A phenylalanine exposed on a helix was the landmark of this site on YjcF, a putative N-acetyltransferase from Bacillota. The binder was an antibody Fv, mutated stepwise. All structures and outcomes here were computed predictions, untested by experiment.

Target sequence: MITKIYMESLPKDAKVIRKAVFMEEQGFKNEFDEIDDEAAHIVIYNEKELPIATCRVFRDTQIDSYCIGRLAVLKEYRGKNIGAYVINEAEKYVFEKGGHRVDLHAQCRVSSFYQKLGFSQYGGVDDDEGCPHIWMRKLI

Starting design: VH: QVQLVQSGAEVKKPGSSVKVSCKASGYTFTKHPIHWVRQAPGQGLEWIGVININLGKSAYNQKFKGRATITADKSTSTAYMELSSLRSEDTAVYYCARLLLIPDEDVRVLDVWGQGTLVTVSS VL: QIQLTQSPSSLSASVGDRVTITCSASSSVDDIYWYQQKPGKAPKAWIYKTSNLASGVPSRFSGSGSGTDYTLTISSLQPEDFATYYCQQFSGYPLTFGGGTKVEIK

Backbone model:
Amino acid sequence: MITKIYMESLPKDAKVIRKAVFMEEQGFKNEFDEIDDEAAHIVIYNEKELPIATCRVFRDTQIDSYCIGRLAVLKEYRGKNIGAYVINEAEKYVFEKGGHRVDLHAQCRVSSFYQKLGFSQYGGVDDDEGCPHIWMRKLI
Amino acid sequence: QVQLVQSGAEVKKPGSSVKVSCKASGYTFTKHPIHWVRQAPGQGLEWIGVININLGKSAYNQKFKGRATITADKSTSTAYMELSSLRSEDTAVYYCARLLLIPDEDVRVLDVWGQGTLVTVSS
Amino acid sequence: QIQLTQSPSSLSASVGDRVTITCSASSSVDDIYWYQQKPGKAPKAWIYKTSNLASGVPSRFSGSGSGTDYTLTISSLQPEDFATYYCQQFSGYPLTFGGGTKVEIK
Repeated sequence: MITKIYMESLPKDAKVIRKAVFMEEQGFKNEFDEIDDEAAHIVIYNEKELPIATCRVFRDTQIDSYCIGRLAVLKEYRGKNIGAYVINEAEKYVFEKGGHRVDLHAQCRVSSFYQKLGFSQYGGVDDDEGCPHIWMRKLI
Repeated sequence: QVQLVQSGAEVKKPGSSVKVSCKASGYTFTKHPIHWVRQAPGQGLEWIGVININLGKSAYNQKFKGRATITADKSTSTAYMELSSLRSEDTAVYYCARLLLIPDEDVRVLDVWGQGTLVTVSS
Repeated sequence: QIQLTQSPSSLSASVGDRVTITCSASSSVDDIYWYQQKPGKAPKAWIYKTSNLASGVPSRFSGSGSGTDYTLTISSLQPEDFATYYCQQFSGYPLTFGGGTKVEIK
């Protein structure tokens, strides 16, 4: 697998994956926002150079931490630890930037995935477009 | 029992290199970074750098740019710090320290230190 | 980089005295960490996240502060407390320590 990190804007490859996963599959309506203009976008490519997974990483000044968002793996590539691989690449990126902590706002139904990767829940459950979410963090 | 045990004291000539080892025991080596800190005689503490063993990434104080290399061997639970192009002002006690990470409580602390390794640089 | 200035650099005090050590940061930090070091020994974690005592640290020690100004206080100095105390920050690389405060017997 090949990792590419895009710093200046949301790449087409990430946009296509996020549309497929969050909008078409999950039904979210407000997928793209201004954070996309400042975030680092991580895209994972398979051996055929096809984009198969993505996330974004940005510095959240309110929590004074790096935040991972928009983790998406194309349906046909799930169950192969690719989500874990994307998170590991994001952690490396944050570490190289001098960050000591990685935060994310996870859908409650997938919190166990992040727990297995060493993230711990903090704060309470909240709602994001009708979907229960929790904040989680990992120290690096 | 969490322990960090360092290699013994060394006497080096200017321009040479030193590699200090730090063997960890009593915990999961890959879950907690190892930091390196030095202390010149009669002086304070100075951070050299860190390795995140799980990520396989190191970061350095820019003061040591190009001279310090921090590595780890997962199979022996041992971290290493190598300092090259030694000068007399590099004479110091070199410490490794475990960065304890407790995400539940947002705790980061250099909780366990090695005993220190004296490196003397003299002609 | 974030510079930490400790004050005083040294002090002499008698057993039973109240001792206060300050640590000032050049820019705001989330928390300050304190280490105790005795001659010939490695530093020991003493206070973490500004006010939390490390395991085995006597309750006569306390830490406080926010932003740029932090303190370590010993309410009634004991013979085993004579050491050098260092503050440290985790808010950014490079990690930095204060210059130390040496607490000596009067």

Binder residues carry H: or L: for the heavy or light chain, and target residues have no prefix. Numbering runs sequentially along each chain rather than following an antibody scheme.

Initially, CDR-H2 surrounded that phenylalanine, F95, and its helical neighbors E91, K92 and E96. CDR-H3 lay against the strand residues R101, R137 and L139, while CDR-L3 met the loop containing G98 and H100. Each candidate was built from the best design so far and compared with it.

The first candidate, H:D106W, replaced an aspartate that rested against R137 and formed a salt bridge with R101. It was predicted to bind worse and was dropped. Tryptophan covered both arginines and reached L139, but the salt bridge disappeared, as did the backbone hydrogen bond from H:P103 to R137. The added surface probably could not repay those polar interactions.

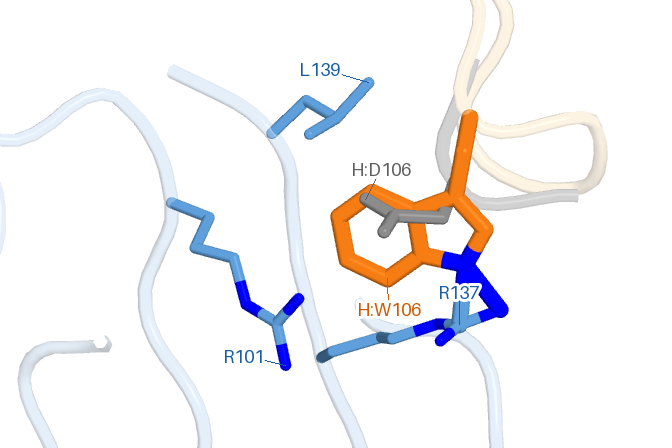
H:D106W beside R101, R137 and L139, with the old side chain gray, the new one orange and target residues blue. In every panel, a dashed line is a polar contact in that particular model; only those that persist from model to model count as bonds in the text.

H:D104S changed another CDR-H3 aspartate, which hydrogen-bonded to S120 and, through its backbone, to R137. This mutation was predicted to boost binding and was carried forward. Serine kept the backbone bond but lost the one to S120. Perhaps a small neutral residue was cheaper to strip of water than a carboxylate, though the contacts alone did not explain the gain.

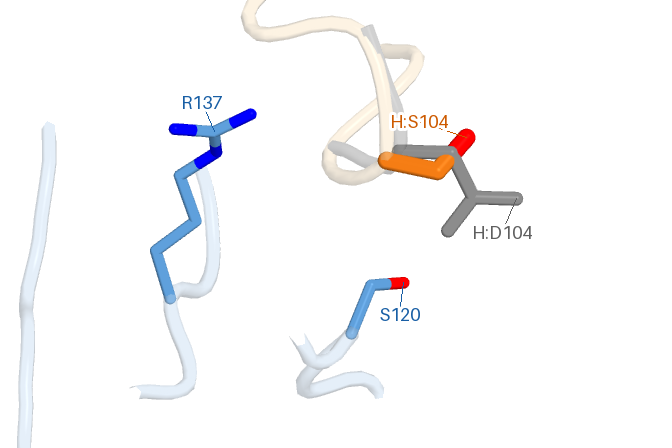
H:D104S with S120 and R137.

Next came H:L55Y/H:I102R/H:P103N/H:D106E. H:L55 had lain across E91, K92 and F95, and H:I102 had grazed L139. H:P103 had contacted L139 and bonded to R137, while H:D106 had paired with R101. The candidate was expected to be a far weaker binder and was discarded.

Its contacts looked attractive: H:Y55 hydrogen-bonded to E91, H:N103 bonded to the backbones of G118 and L139, and H:E106 formed salt bridges with R101 and R137. However, H:K57 lost contact with K92, and H:A59 with F95. New polar bonds may not have covered the cost of displacing water, but no single mutation could be blamed.

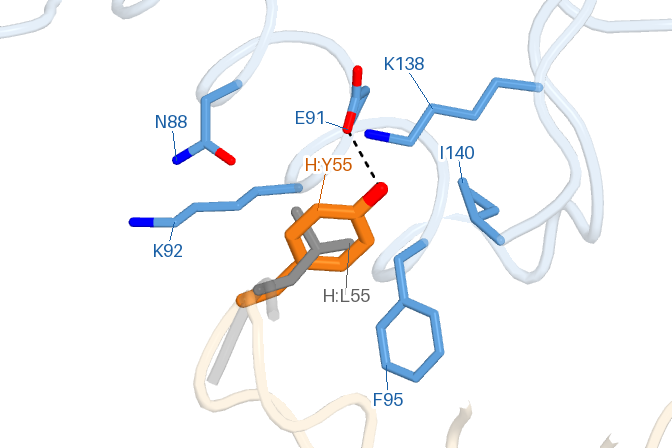
H:L55Y among N88, E91, K92, F95, K138 and I140.

H:P33V/H:V50A/H:L55F/H:P103V again altered the leucine on the helix and the proline beside R137 and L139, along with H:P33 and H:V50, which had only skimmed I140 and F95, respectively. Predicted binding was far worse, and none of these mutations was kept. The model could not place the antibody reliably, so no new contacts could be read. Removing two prolines may have loosened the binding loops.

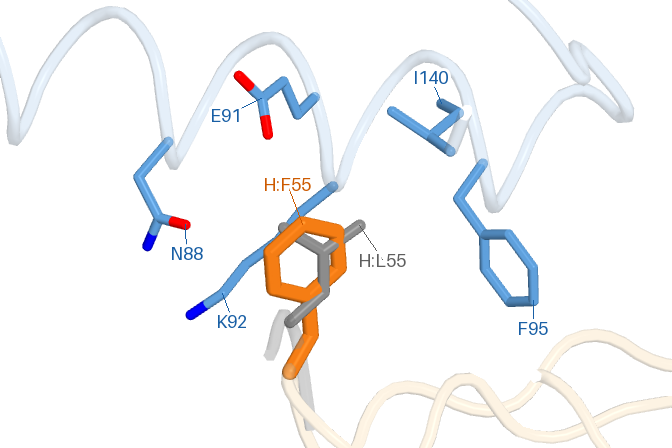
H:L55F with N88, E91, K92, F95 and I140.

In H:N54Y/H:K57L, the original asparagine had brushed N88 and K138, while the lysine had lain along K92 and F95 and formed a salt bridge with E96. The pair was predicted to bind better and became the best design so far. H:L57 contacted the same residues without the salt bridge, and H:Y54 lightly touched N88, E91, L117 and K138. Leucine plausibly suited the ring of F95 and avoided placing positive charge beside K92, although this candidate did not separate the two mutations.

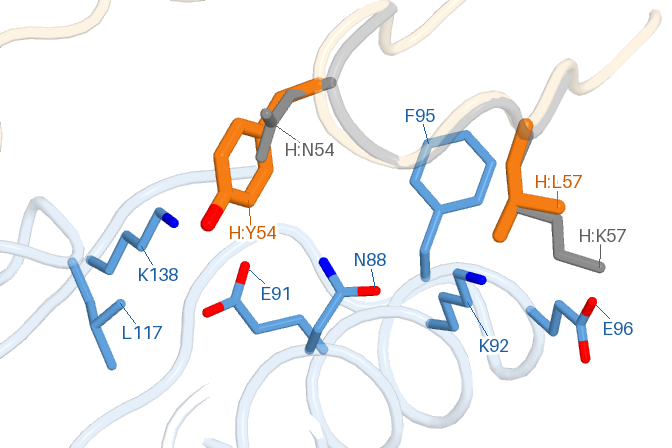
H:N54Y/H:K57L amid N88, E91, K92, F95, E96, L117 and K138.

H:N52H/L:G92N replaced an asparagine set against F95 and a glycine at the fringe of H100. The combination was predicted to diminish binding and was set aside. H:H52 retained F95 and added I140, while L:N92 stayed marginal to H100. Crowding near F95 or loss of glycine's backbone freedom might have been responsible, but the contacts gave no clear answer.

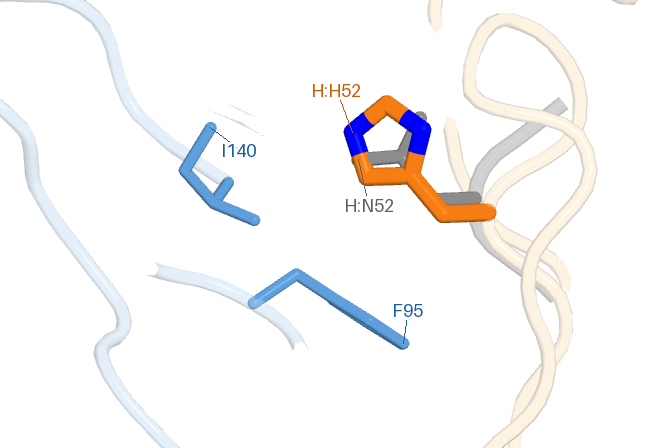
H:N52H next to F95 and I140.

H:S58A/L:Y93L exchanged a serine that grazed F95 and a tyrosine that leaned on H100. Predicted binding was about the same, so neither mutation was adopted. Alanine remained peripheral to F95, and leucine contacted G98 instead of H100, apparently an even trade.

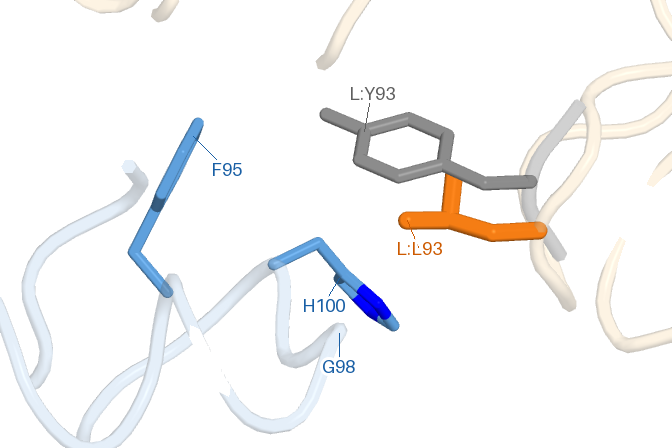
L:Y93L with F95, G98 and H100.

H:E105Q/L:Y93L replaced that tyrosine beside H100 again, together with a glutamate in faint contact with R137. This candidate was expected to bind about as well as the best design so far, which stayed in place. Leucine again moved to G98, and glutamine still only brushed R137, suggesting that the charge on H:E105 mattered little.

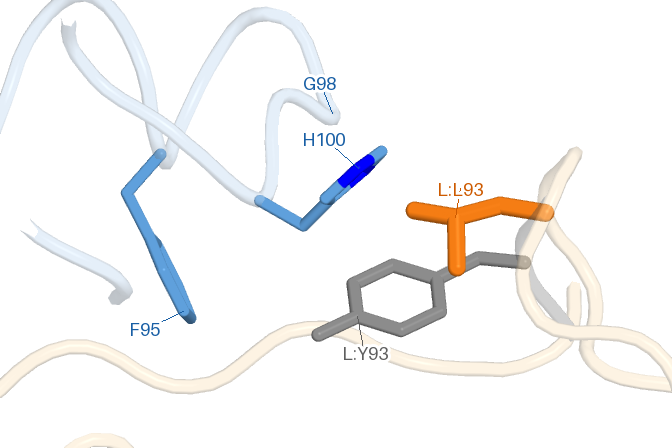
L:Y93L in this candidate, near F95, G98 and H100.

H:Y54V/H:L55P/H:S58E/H:P103L changed two peripheral residues, H:Y54 near N88 and H:S58 near F95, and two closely engaged ones. H:L55 had spanned E91, K92, F95 and I140, while H:P103 had held R137 and L139. The candidate was predicted to bind far worse and was abandoned.

The antibody shifted on the target. H:V54 had no stable contact, H:P55 left the helix for K138 and I140, H:E58 skimmed F95 and E96, and H:L103 met R101 and L139. Neither H:L103 nor H:S104 retained a backbone bond to R137. Disturbing the helix and strand contacts together probably undermined the original fit.

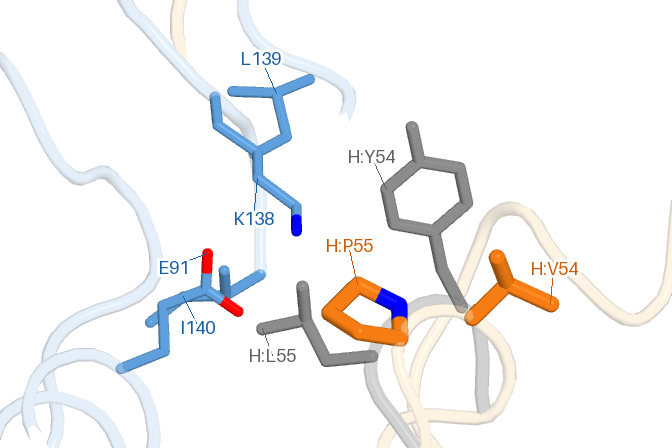
H:Y54V/H:L55P with E91, K138, L139 and I140, the old binder overlaid on the new pose.

L:Y93L was then tried alone, removing the tyrosine that rested on H100. It left predicted binding essentially unchanged and was not retained. Leucine once more settled against G98, supporting the idea that these loop contacts were interchangeable in this background.

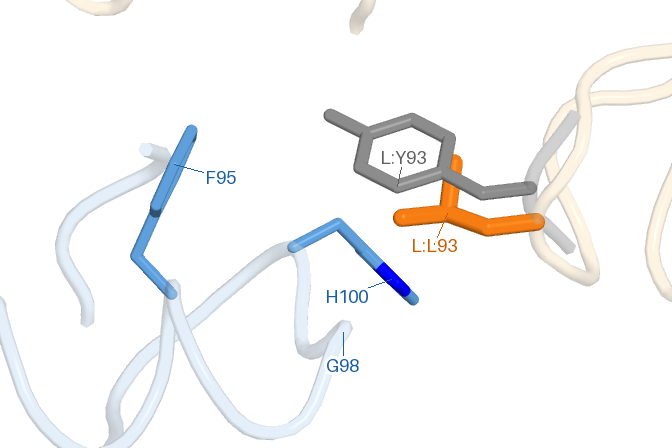
The single mutation L:Y93L beside F95, G98 and H100.

H:A59L/H:V107I/L:Y93L/L:P94T combined that swap at H100 with changes to an alanine against F95, a valine grazing L139 and a proline with no lasting target contact. Expected to be a stronger binder, it became the best design so far.

H:L59 stayed on F95, H:I107 remained marginal and L:T94 still lacked a stable contact. L:L93, however, now nestled among F95, G98, G99, H100 and I140 and made a backbone-to-backbone hydrogen bond with G98. Meanwhile, H:L57 let go of E96, and H:L101 of I140. Since L:Y93L alone had been neutral, its partners presumably enabled the new fit, perhaps because removing the adjacent proline let CDR-L3 reshape.

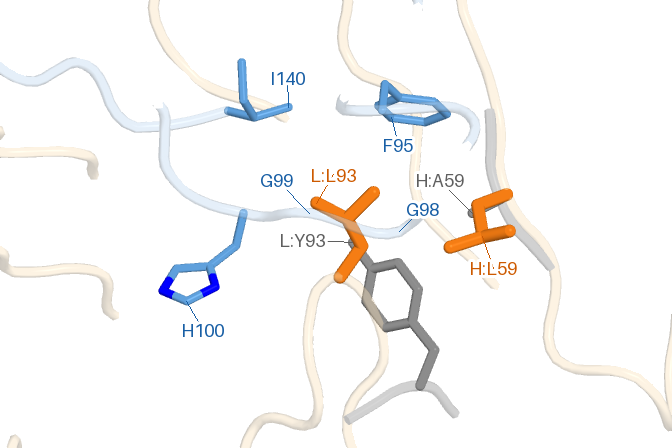
H:A59L/L:Y93L with F95, G98, G99, H100 and I140, the old binder superimposed on the new pose.

H:Y54N reverted the tyrosine that lightly touched N88, E91, L117 and K138. Predicted binding hardly moved, and the tyrosine stayed. Asparagine made similar glancing contacts, without L117, and H:L55 lost I140. This pointed to H:K57L as the likelier source of the earlier paired gain.

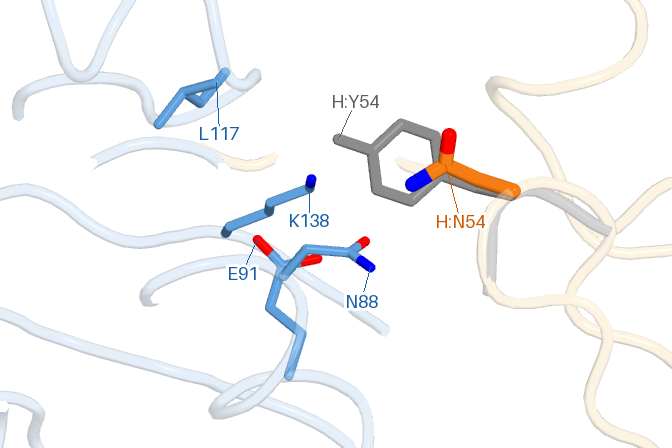
H:Y54N near N88, E91, L117 and K138.

H:S58A/L:L93Y changed the serine bordering F95 and the leucine now seated between F95, I140 and the G98 loop. The pair was predicted to diminish binding greatly and was rejected. Alanine still grazed F95. Tyrosine kept the G98 backbone bond and added a bond to the backbone of I140, but no longer fitted closely against G98, and H:L55 lost I140. Because H:S58A had seemed harmless earlier, the likelier cause was that the rearranged loop accommodated leucine better than a bulky aromatic ring.

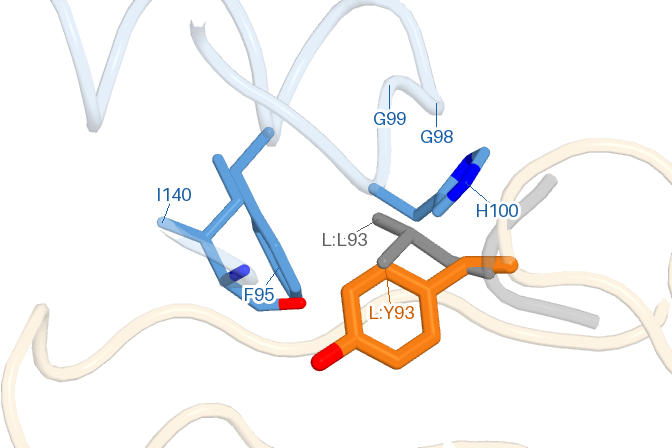
L:L93Y among F95, G98, G99, H100 and I140.

H:S58T/L:F90N altered the same serine near F95 and a phenylalanine that by then had no persistent target contact. The candidate was expected to be a weaker binder and was not kept. Neither new residue gained contacts, and although H:R108 reached L139, L:L93 lost I140 and its bond to G98. L:F90 may have supported CDR-L3 from within the antibody, though its role was not isolated.

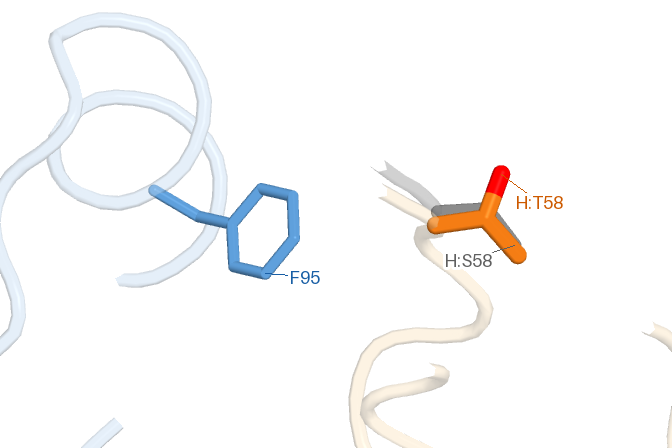
H:S58T beside F95.

H:L57E/H:L101W replaced one leucine lying against K92 and F95 and another against L139. It was predicted to bind worse, so both leucines remained. Glutamate contacted only F95, while tryptophan spread over R137, K138 and L139. Other contacts came and went, with H:D106 bonding to H100 but drawing away from R137. A carboxylate beside F95 and near E96 was plausibly unfavorable, and tryptophan may also have crowded CDR-H3.

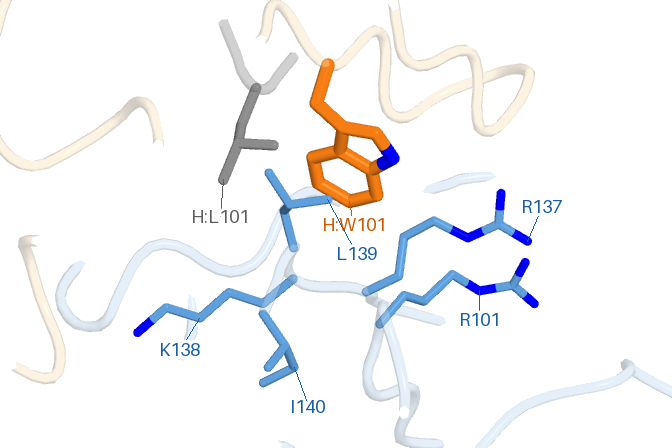
H:L101W with R101, R137, K138, L139 and I140.

L:G92S added a side chain to a glycine that skimmed G98 and H100. The mutation was predicted to diminish binding and was dropped. Serine only brushed K97, G98 and G99, while neighboring L:L93 lost F95 and its backbone bond to G98. Glycine probably permitted a loop shape that other residues disfavored, consistent with the earlier candidate containing L:G92N.

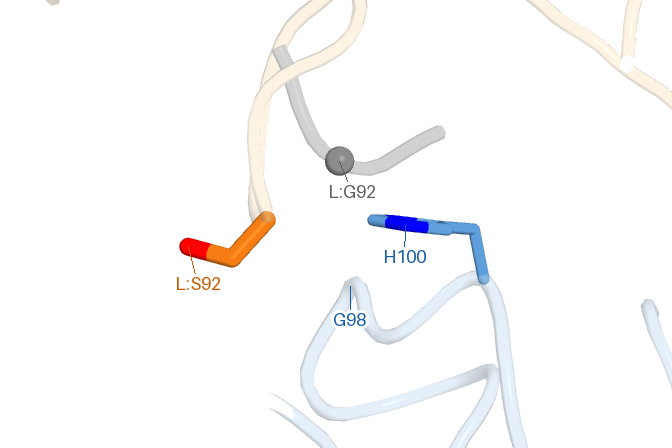
L:G92S near G98 and H100.

The best design overall was the eleventh candidate, which had accumulated H:N54Y/H:K57L/H:A59L/H:D104S/H:V107I/L:Y93L/L:P94T. It was predicted to bind far better than the starting design, with a confidently modelled interface.

Final design: VH: QVQLVQSGAEVKKPGSSVKVSCKASGYTFTKHPIHWVRQAPGQGLEWIGVINIYLGLSLYNQKFKGRATITADKSTSTAYMELSSLRSEDTAVYYCARLLLIPSEDIRVLDVWGQGTLVTVSS VL: QIQLTQSPSSLSASVGDRVTITCSASSSVDDIYWYQQKPGKAPKAWIYKTSNLASGVPSRFSGSGSGTDYTLTISSLQPEDFATYYCQQFSGLTLTFGGGTKVEIK

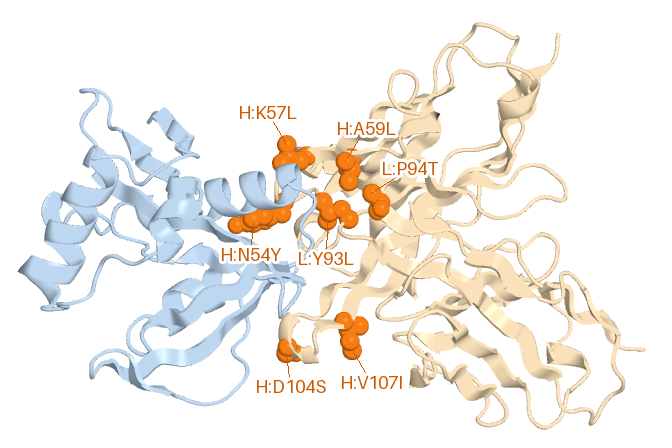
The whole final complex, with the target pale blue, the binder pale orange and side chains that differ from the start as orange spheres.

The predictions favored a largely aliphatic collar around F95, formed by H:L55, H:L57, H:L59 and L:L93, with the compact H:N52 alongside. L:L93 also gripped the G98 loop, but its advantage emerged only with accompanying mutations, and its fit appeared to need glycine at L:G92 and possibly support from L:F90. Along the strands, they favored leucine at H:L101 against L139, proline and a small neutral residue at H:P103 and H:S104 offering backbone bonds to R137, and a carboxylate at H:D106 facing R101.

They disfavored candidates with tryptophan at H:L101 or H:D106, aromatics or proline at H:L55, charge at H:L57, or a replacement for H:P103, although most of these were tried only in combination. Overall, predicted binding benefited more from a snug nonpolar fit and preserved backbone hydrogen bonds than from extra polar contacts or bulky rings.